# Side-chain swaps in a minibinder against a Leviviricetes coat protein

The target was a coat protein from the Leviviricetes, a class of RNA bacteriophages. Its binding site comprised a β-sheet with an accessible edge strand, a neighbouring helical surface and flanking loops.

Target sequence: MFSDTITFTDLHGTTDYTLTRINQDGYSSEYLLRQSTYDMRLTIKNISYTDKKSGVVYDRHTVQLTETTYAVAPATRNVVRKSYLVFEVAQGDTVASAVEVALGLANFCAASTGANLLKMANFES

Starting sequence of the 64-residue binder: PSREEMRQYMLRVMRAQLEAQRKAGFKGPRVIIFTDDIPEDLENPDELFMSVLDEVFDEFKAQN

In silico complex, binder last:
């Protein structure tokens, strides 16, 4: 079970951001940090579905972080940044192996202080 | 960006990630990581993301 609080220690450099659970059911949790100039929302969701074409059952795991920076006049629109990580585990696959693959991709994105993310943001491929 | 421009961007990013996973010898679960600034007036951005994700995962399954 995830904690009632989740802390991000490296968002925007060295600032710690602690989000508090505001909603939960058996398959999902939502966490919020609301401040005067921004908020952050983390959603963790786990679902199972059957792929109609193959008949295979998949478990899908999603974590999503949404940062909303509130508009400051003369601006009229908030800046919304969303980051999603999604992975699936097919029935009969090894969960530990699925987690290793998800970790590998996450580590690729995090490598060299996010250099690969910056390349993608600059339309490198 | 318009909703259609965002959709095409998500498609491009997710397809590239799955291709990289395939080239690295990935045989198991599919993984997508996506991050970007999302226009506040973009209608239902989470639904857009999930619809693109479903399309890309279906393409990957069909390549088997």

In the starting model, a binder strand paired with the target's sheet edge, along K82 to E88, and the binder's second helix lay across the sheet face. Each step applied one or two swaps to the template, meaning the best design up to that point. All structures and outcomes described here were computed, not measured.

## Step 1: I32K and F57Y

Binder I32, in the strand, shared a backbone hydrogen bond with target V86, while F57, in the second helix, rested against target E88. The pair was notable for severely impairing predicted binding, and the template was kept. The variant could not be placed reliably on the target. A charge near nonpolar V86 or an added hydroxyl on the ring could have been responsible, but the two were not separated.

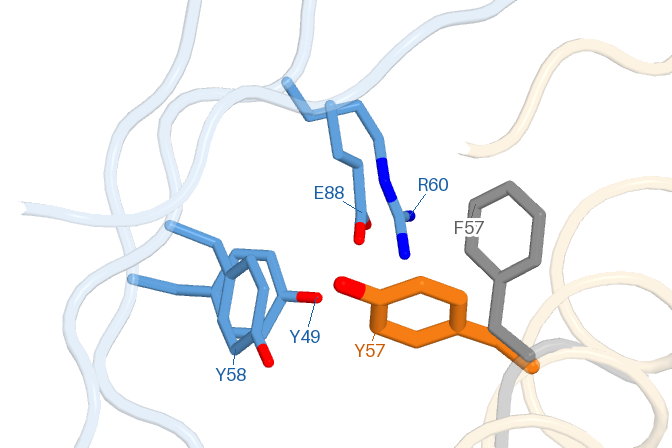
F57Y laid onto the earlier design's pose, with the old side chain in gray, the new one in orange and target Y49, Y58, R60 and E88 in blue. Here and below, any dashes link polar atoms that lie close in one sampled model; some don't hold up in repeat predictions, and the text doesn't count them.

## Step 2: G28H and F49R

Binder G28, in the loop before the strand, had no steady target contact, whereas F49, in the second helix, lay on target Y84 and V86. The computed verdict was strongly detrimental, and neither swap was retained. No dependable binding arrangement emerged. Arginine was probably a poor substitute for a phenyl ring on this hydrophobic patch, although the histidine may have contributed.

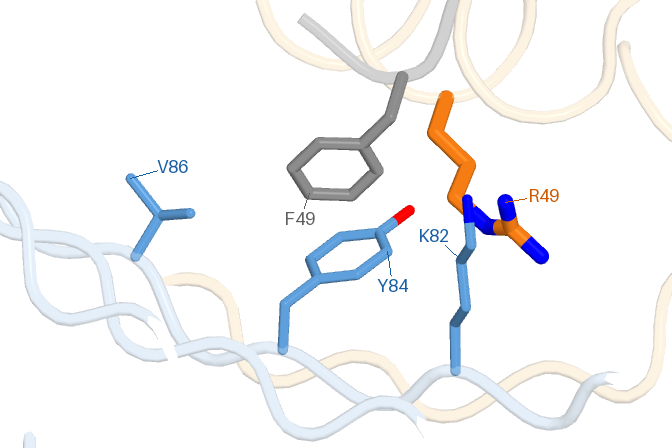
F49R beside target K82, Y84 and V86.

## Step 3: D46H

Binder D46, early in the second helix, hydrogen-bonded to target Q64 and Y84 and formed a salt bridge with target K82. Against the target, the D46H variant was predicted to perform far worse than the template, and it was dropped. Its position on the target was uncertain. Histidine is bulkier and lacks the negative charge, so it probably could not sustain this polar network.

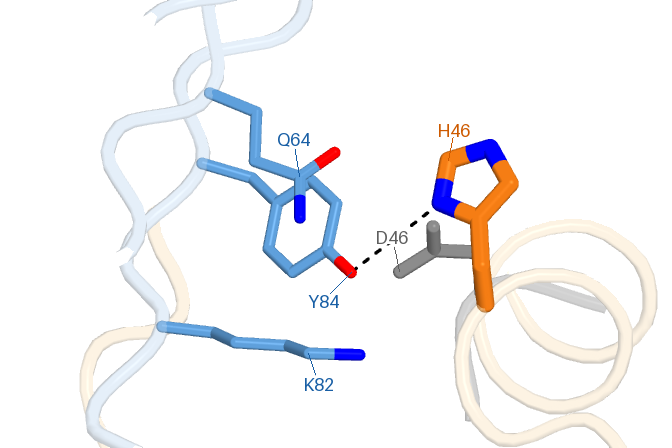
D46H with target Q64, K82 and Y84.

## Step 4: G28S

Serine replaced the binder's loop glycine, which had no consistent partner on the target. Under G28S, the modelled interface became stronger, and the variant became the template.

S28 only grazed target Y58, but its neighbours rearranged. Binder R30 moved its salt bridge from target E88 to D93 and met target V101, and binder V31 reached target L85. Binder P29 and L53 lost contact with target A98 and R60, respectively. Serine is less flexible than glycine, so the benefit may have come from reshaping the loop.

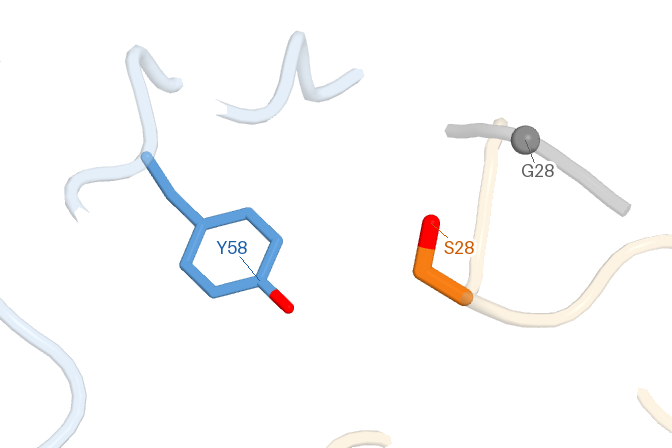
G28S near target Y58, with the old binder laid onto the new pose.

## Step 5: D46E

This swap kept the charge of binder D46, the partner of target Q64, K82 and Y84, and lengthened it by one methylene. In silico, D46E sharply lowered affinity, so the template stood. No reliable complex was obtained. Negative charge alone was evidently insufficient, which suggested that the carboxylate had to sit at aspartate's distance from the backbone.

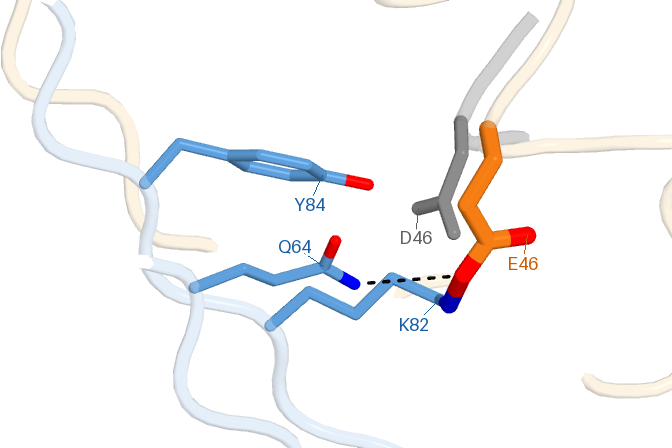
D46E among target Q64, K82 and Y84.

## Step 6: V31Y

Binder V31 pointed from the strand into a hydrophobic pocket formed by target L85 and F87 of the sheet and V101, A102 and L105 of the helix. V31Y merited attention because it greatly impaired predicted binding, and it was discarded. The model gave no trustworthy placement. Tyrosine was probably too large for the pocket, and burying its hydroxyl could have added a further cost.

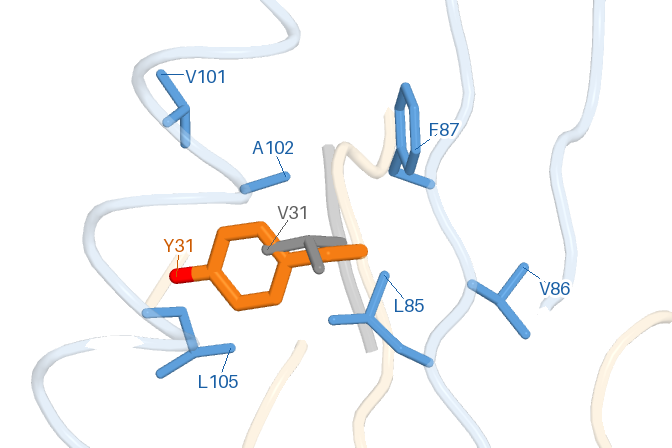
V31Y with target L85, V86, F87, V101, A102 and L105.

## Step 7: D46A

Alanine removed the carboxylate through which binder D46 engaged target Q64, K82 and Y84. When scored, the variant was judged highly detrimental to predicted binding, and aspartate stayed. New contacts could not be assigned with confidence. A methyl group makes neither hydrogen bonds nor salt bridges, so losing the network appeared costly even without added bulk.

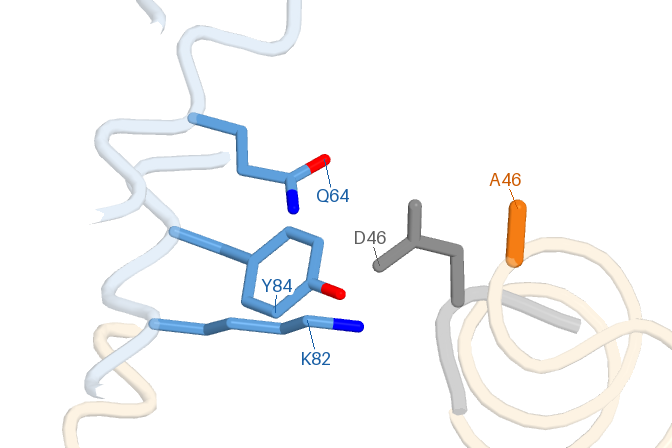
D46A facing target Q64, K82 and Y84.

## Step 8: R30H and D54Q

Binder R30, at the start of the strand, made a backbone hydrogen bond with target E88, a salt bridge with D93 and a contact with V101. Binder D54, in the second helix, formed a salt bridge with target R60. The double variant performed worse than the template in the prediction and was set aside.

H30 kept the backbone bond and touched target A98 and V101, while Q54 hydrogen-bonded to target R60. Binder I38 and L53 gained packing against target V80 and R60, respectively. The lost salt bridges plausibly outweighed these gains, though neither swap was tested alone.

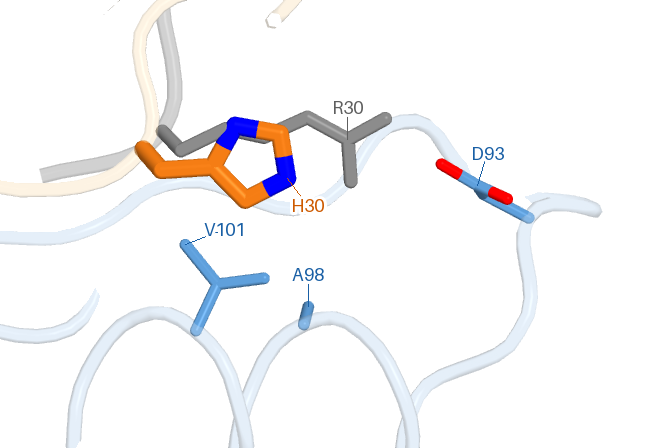
R30H near target D93, A98 and V101.

## Step 9: F57K

The ring of binder F57 lay against target E88, and this swap put a positive side chain in its place. Under F57K, the predicted interface became much weaker, leaving the template unchanged. No credible bound structure resulted. Although lysine could in principle pair with E88, it lacks the ring's broad packing surface and may have been repelled by nearby target R60.

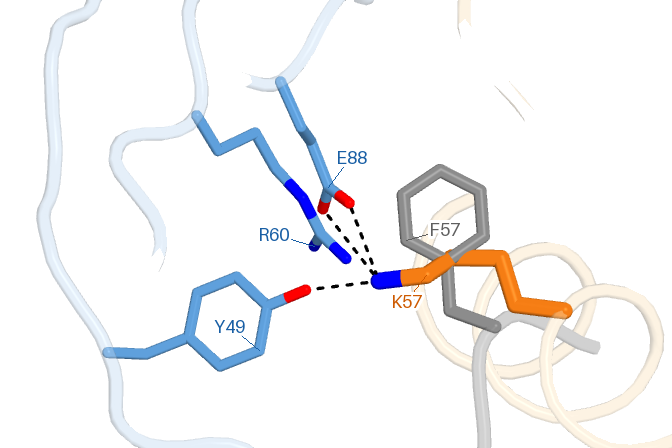
F57K with target Y49, R60 and E88.

## Step 10: E40L

Binder E40, in the loop after the strand, lay against target N78 and hydrogen-bonded to both its backbone and its side chain. In silico, E40L reduced affinity by a wide margin and was not carried forward. The binder's placement was unresolved. Leucine's side chain cannot accept hydrogen bonds, so the swap probably released a polar tether to this target loop.

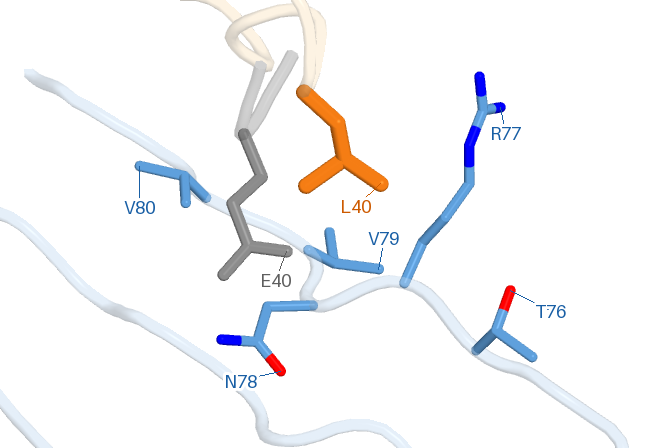
E40L beside target T76, R77, N78, V79 and V80.

## Step 11: R30F

Phenylalanine replaced binder R30, which engaged the target's E88 backbone, D93 and V101. R30F was of interest because it impaired predicted binding, and the template was retained.

F30 entered the pocket lined by target L85, F87, A102 and L105, while binder V31 lost its contacts with the first three. Binder P29 took over the backbone pairing with target E88, and binder S28 bonded to that residue's backbone and touched target A98. The strand appeared to have slipped by one residue, and the large ring may have suited the pocket less well than the valine it displaced.

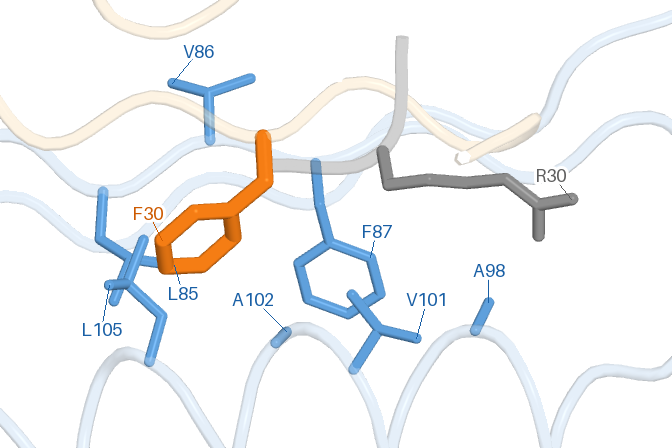
R30F with target L85, V86, F87, A98, V101, A102 and L105.

## Step 12: P29D

Binder P29, just before the strand, only brushed target E88. The computed verdict on P29D was detrimental, so proline remained. D29 found no steady partner. Binder R30 traded packing on target V101 for E88, binder V31 lost target L85, and binder L53 regained target R60. Proline's rigidity may have helped position the strand, and an acid may have been unwelcome near target E88.

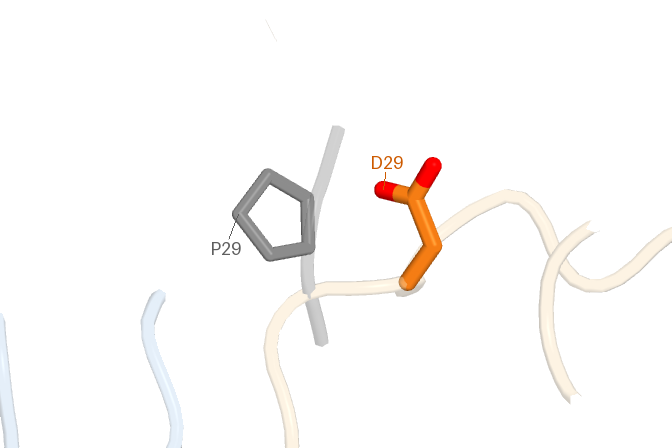
P29D, with no target residue close enough to be drawn.

## Step 13: D46L

Leucine is branched much like aspartate, and here it replaced binder D46 amid target Q64, K82 and Y84. Against the target, the modelled variant performed far worse than the template and was rejected. It had no well-defined binding mode. A roughly similar shape apparently could not compensate for the missing charge and hydrogen bonds.

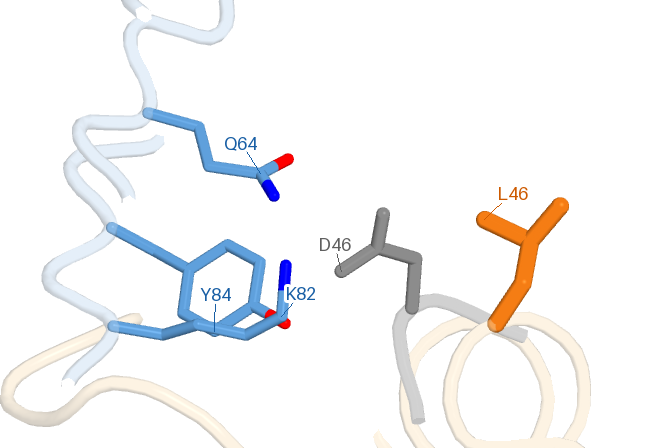
D46L laid onto the earlier design's pose, with target Q64, K82 and Y84.

## Step 14: R30K and D46V

Binder R30 contacted target E88, D93 and V101, and binder D46 held target Q64, K82 and Y84. Under R30K and D46V, the computed interface became far weaker, and both were dropped. The complex could not be modelled with confidence. Valine was the likelier cause, since every single swap at position 46 had been similarly damaging, but the effect of lysine was not isolated.

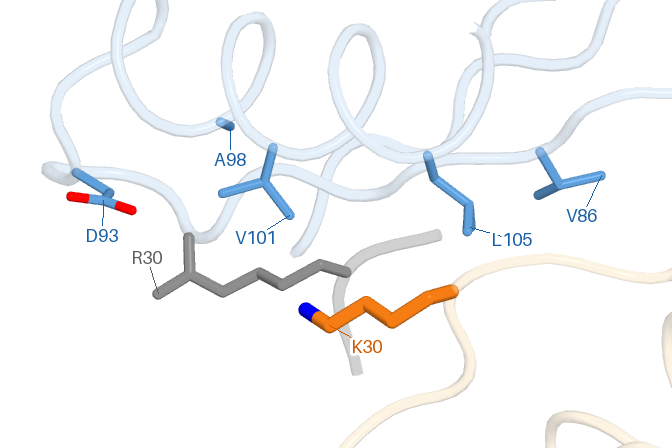
R30K with target V86, D93, A98, V101 and L105.

## Step 15: R30A

Alanine truncated binder R30, whose side chain reached target D93 and V101 and whose backbone paired with target E88. In silico, R30A raised affinity, and it joined G28S in the template.

A30 nestled against target F87, V101 and A102, while binder V31 left target L85, F87 and A102. Q17 and Q21, in the binder's first helix, now met target L105 and V101, respectively, and binder S28 hydrogen-bonded to the backbone of target A90. As with R30F, the strand seemed to have shifted register. Unlike phenylalanine, alanine may have been small enough to occupy the pocket while letting the first helix approach.

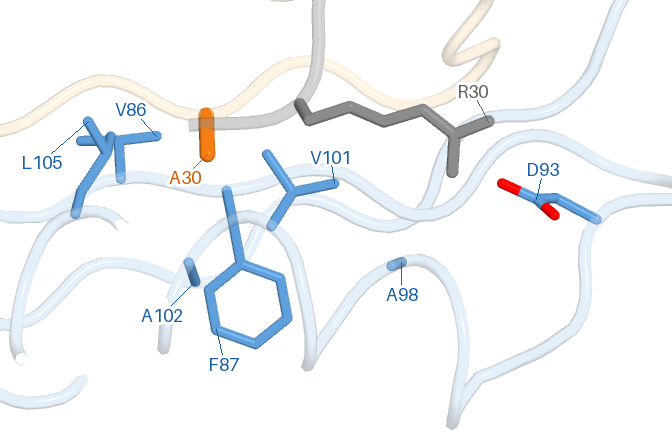
R30A with target V86, F87, D93, A98, V101, A102 and L105.

## Step 16: F26A and T35L

Binder F26, in the loop before the strand, leaned on target V101. Binder T35, in the strand, bonded to the backbone of target K82 through both its own backbone and its hydroxyl. The pair deserved a look because it improved predicted binding, and both swaps entered the template.

A26 made only marginal contact with target V101, while L35 kept the backbone pairing and packed against target Y84. Binder K27 and E40 gained contacts with target D93 and R77, respectively. Leucine on the aromatic ring was one plausible benefit and a less crowded loop another, but neither swap could be credited alone.

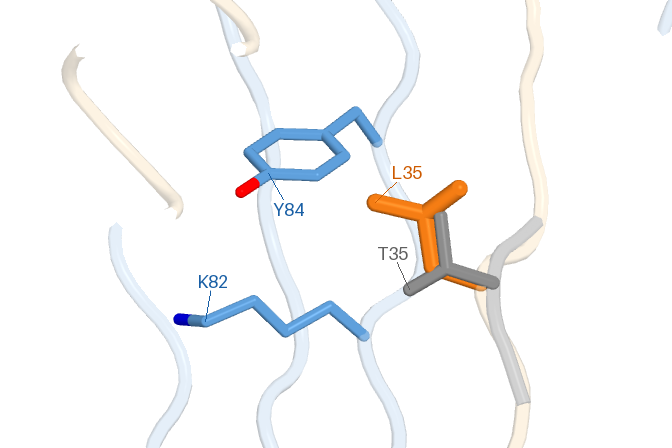
T35L beside target K82 and Y84.

## Step 17: Q21N and F49Y

Binder Q21, in the first helix, touched target V101, and binder F49 covered target Y84 and V86. The computed verdict was strongly detrimental, and the template was kept.

Both new residues retained those partners. Binder S28 also gained a hydrogen bond to the backbone of target E88, and binder D37 met target V79. The contacts therefore did not explain the loss. A poorly accommodated tyrosine hydroxyl and the shorter reach of asparagine both remained possibilities.

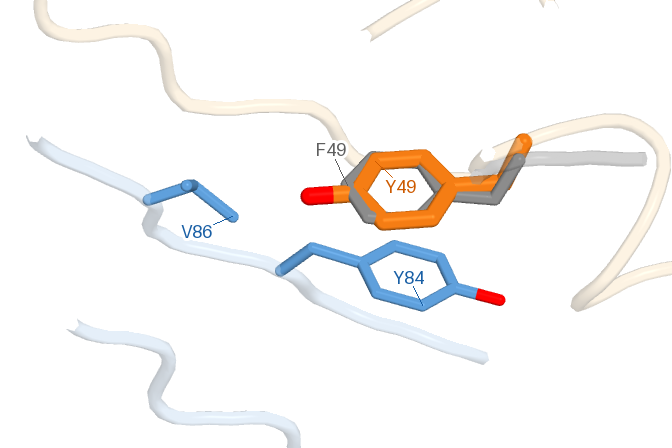
F49Y against target Y84 and V86.

## The design with F26A, G28S, R30A and T35L

The best design was the template from step 16, which ranked far above the start in predicted binding and had a confidently modelled interface. Its strand sat one residue out of the starting register, so that binder V31, I33 and L35 paired with target V86, Y84 and K82.

Final sequence: PSREEMRQYMLRVMRAQLEAQRKAGAKSPAVIIFLDDIPEDLENPDELFMSVLDEVFDEFKAQN

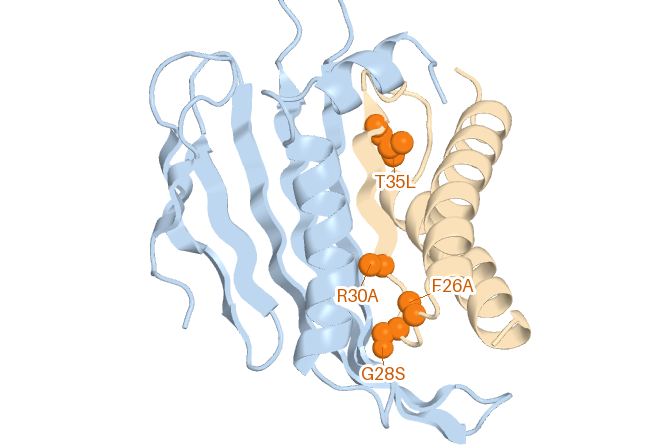
The whole final complex, with the target in pale blue, the binder in pale orange and side chains that differ from the start as orange spheres.

## What this target wants from a binder

The predictions favored a strand paired with the target's sheet edge, with nonpolar side chains filling the groove between sheet and helix. In the best design, binder A30 lay against target F87, V101 and A102, and binder I32 and F34 continued toward target L105, C109 and L117. Serine at binder position 28, proline at 29 and alanine at 30 were preferred, as was leucine at 35 together with alanine at 26.

On the sheet face, the clearest preference was aspartate at binder position 46, engaging target Q64, K82 and Y84, where even glutamate was strongly disfavored. Phenylalanines at binder positions 49 and 57 covered target Y84, V86 and E88, and acids at 40 and 54 faced the target's R77–N78 loop and R60. The evidence for positions 49 and 54 came only from paired swaps.

The predictions argued against replacing binder D46, placing bulky aromatics at 30 or 31, putting positive charges at hydrophobic packing positions, and introducing an acid at 29 or leucine at 40.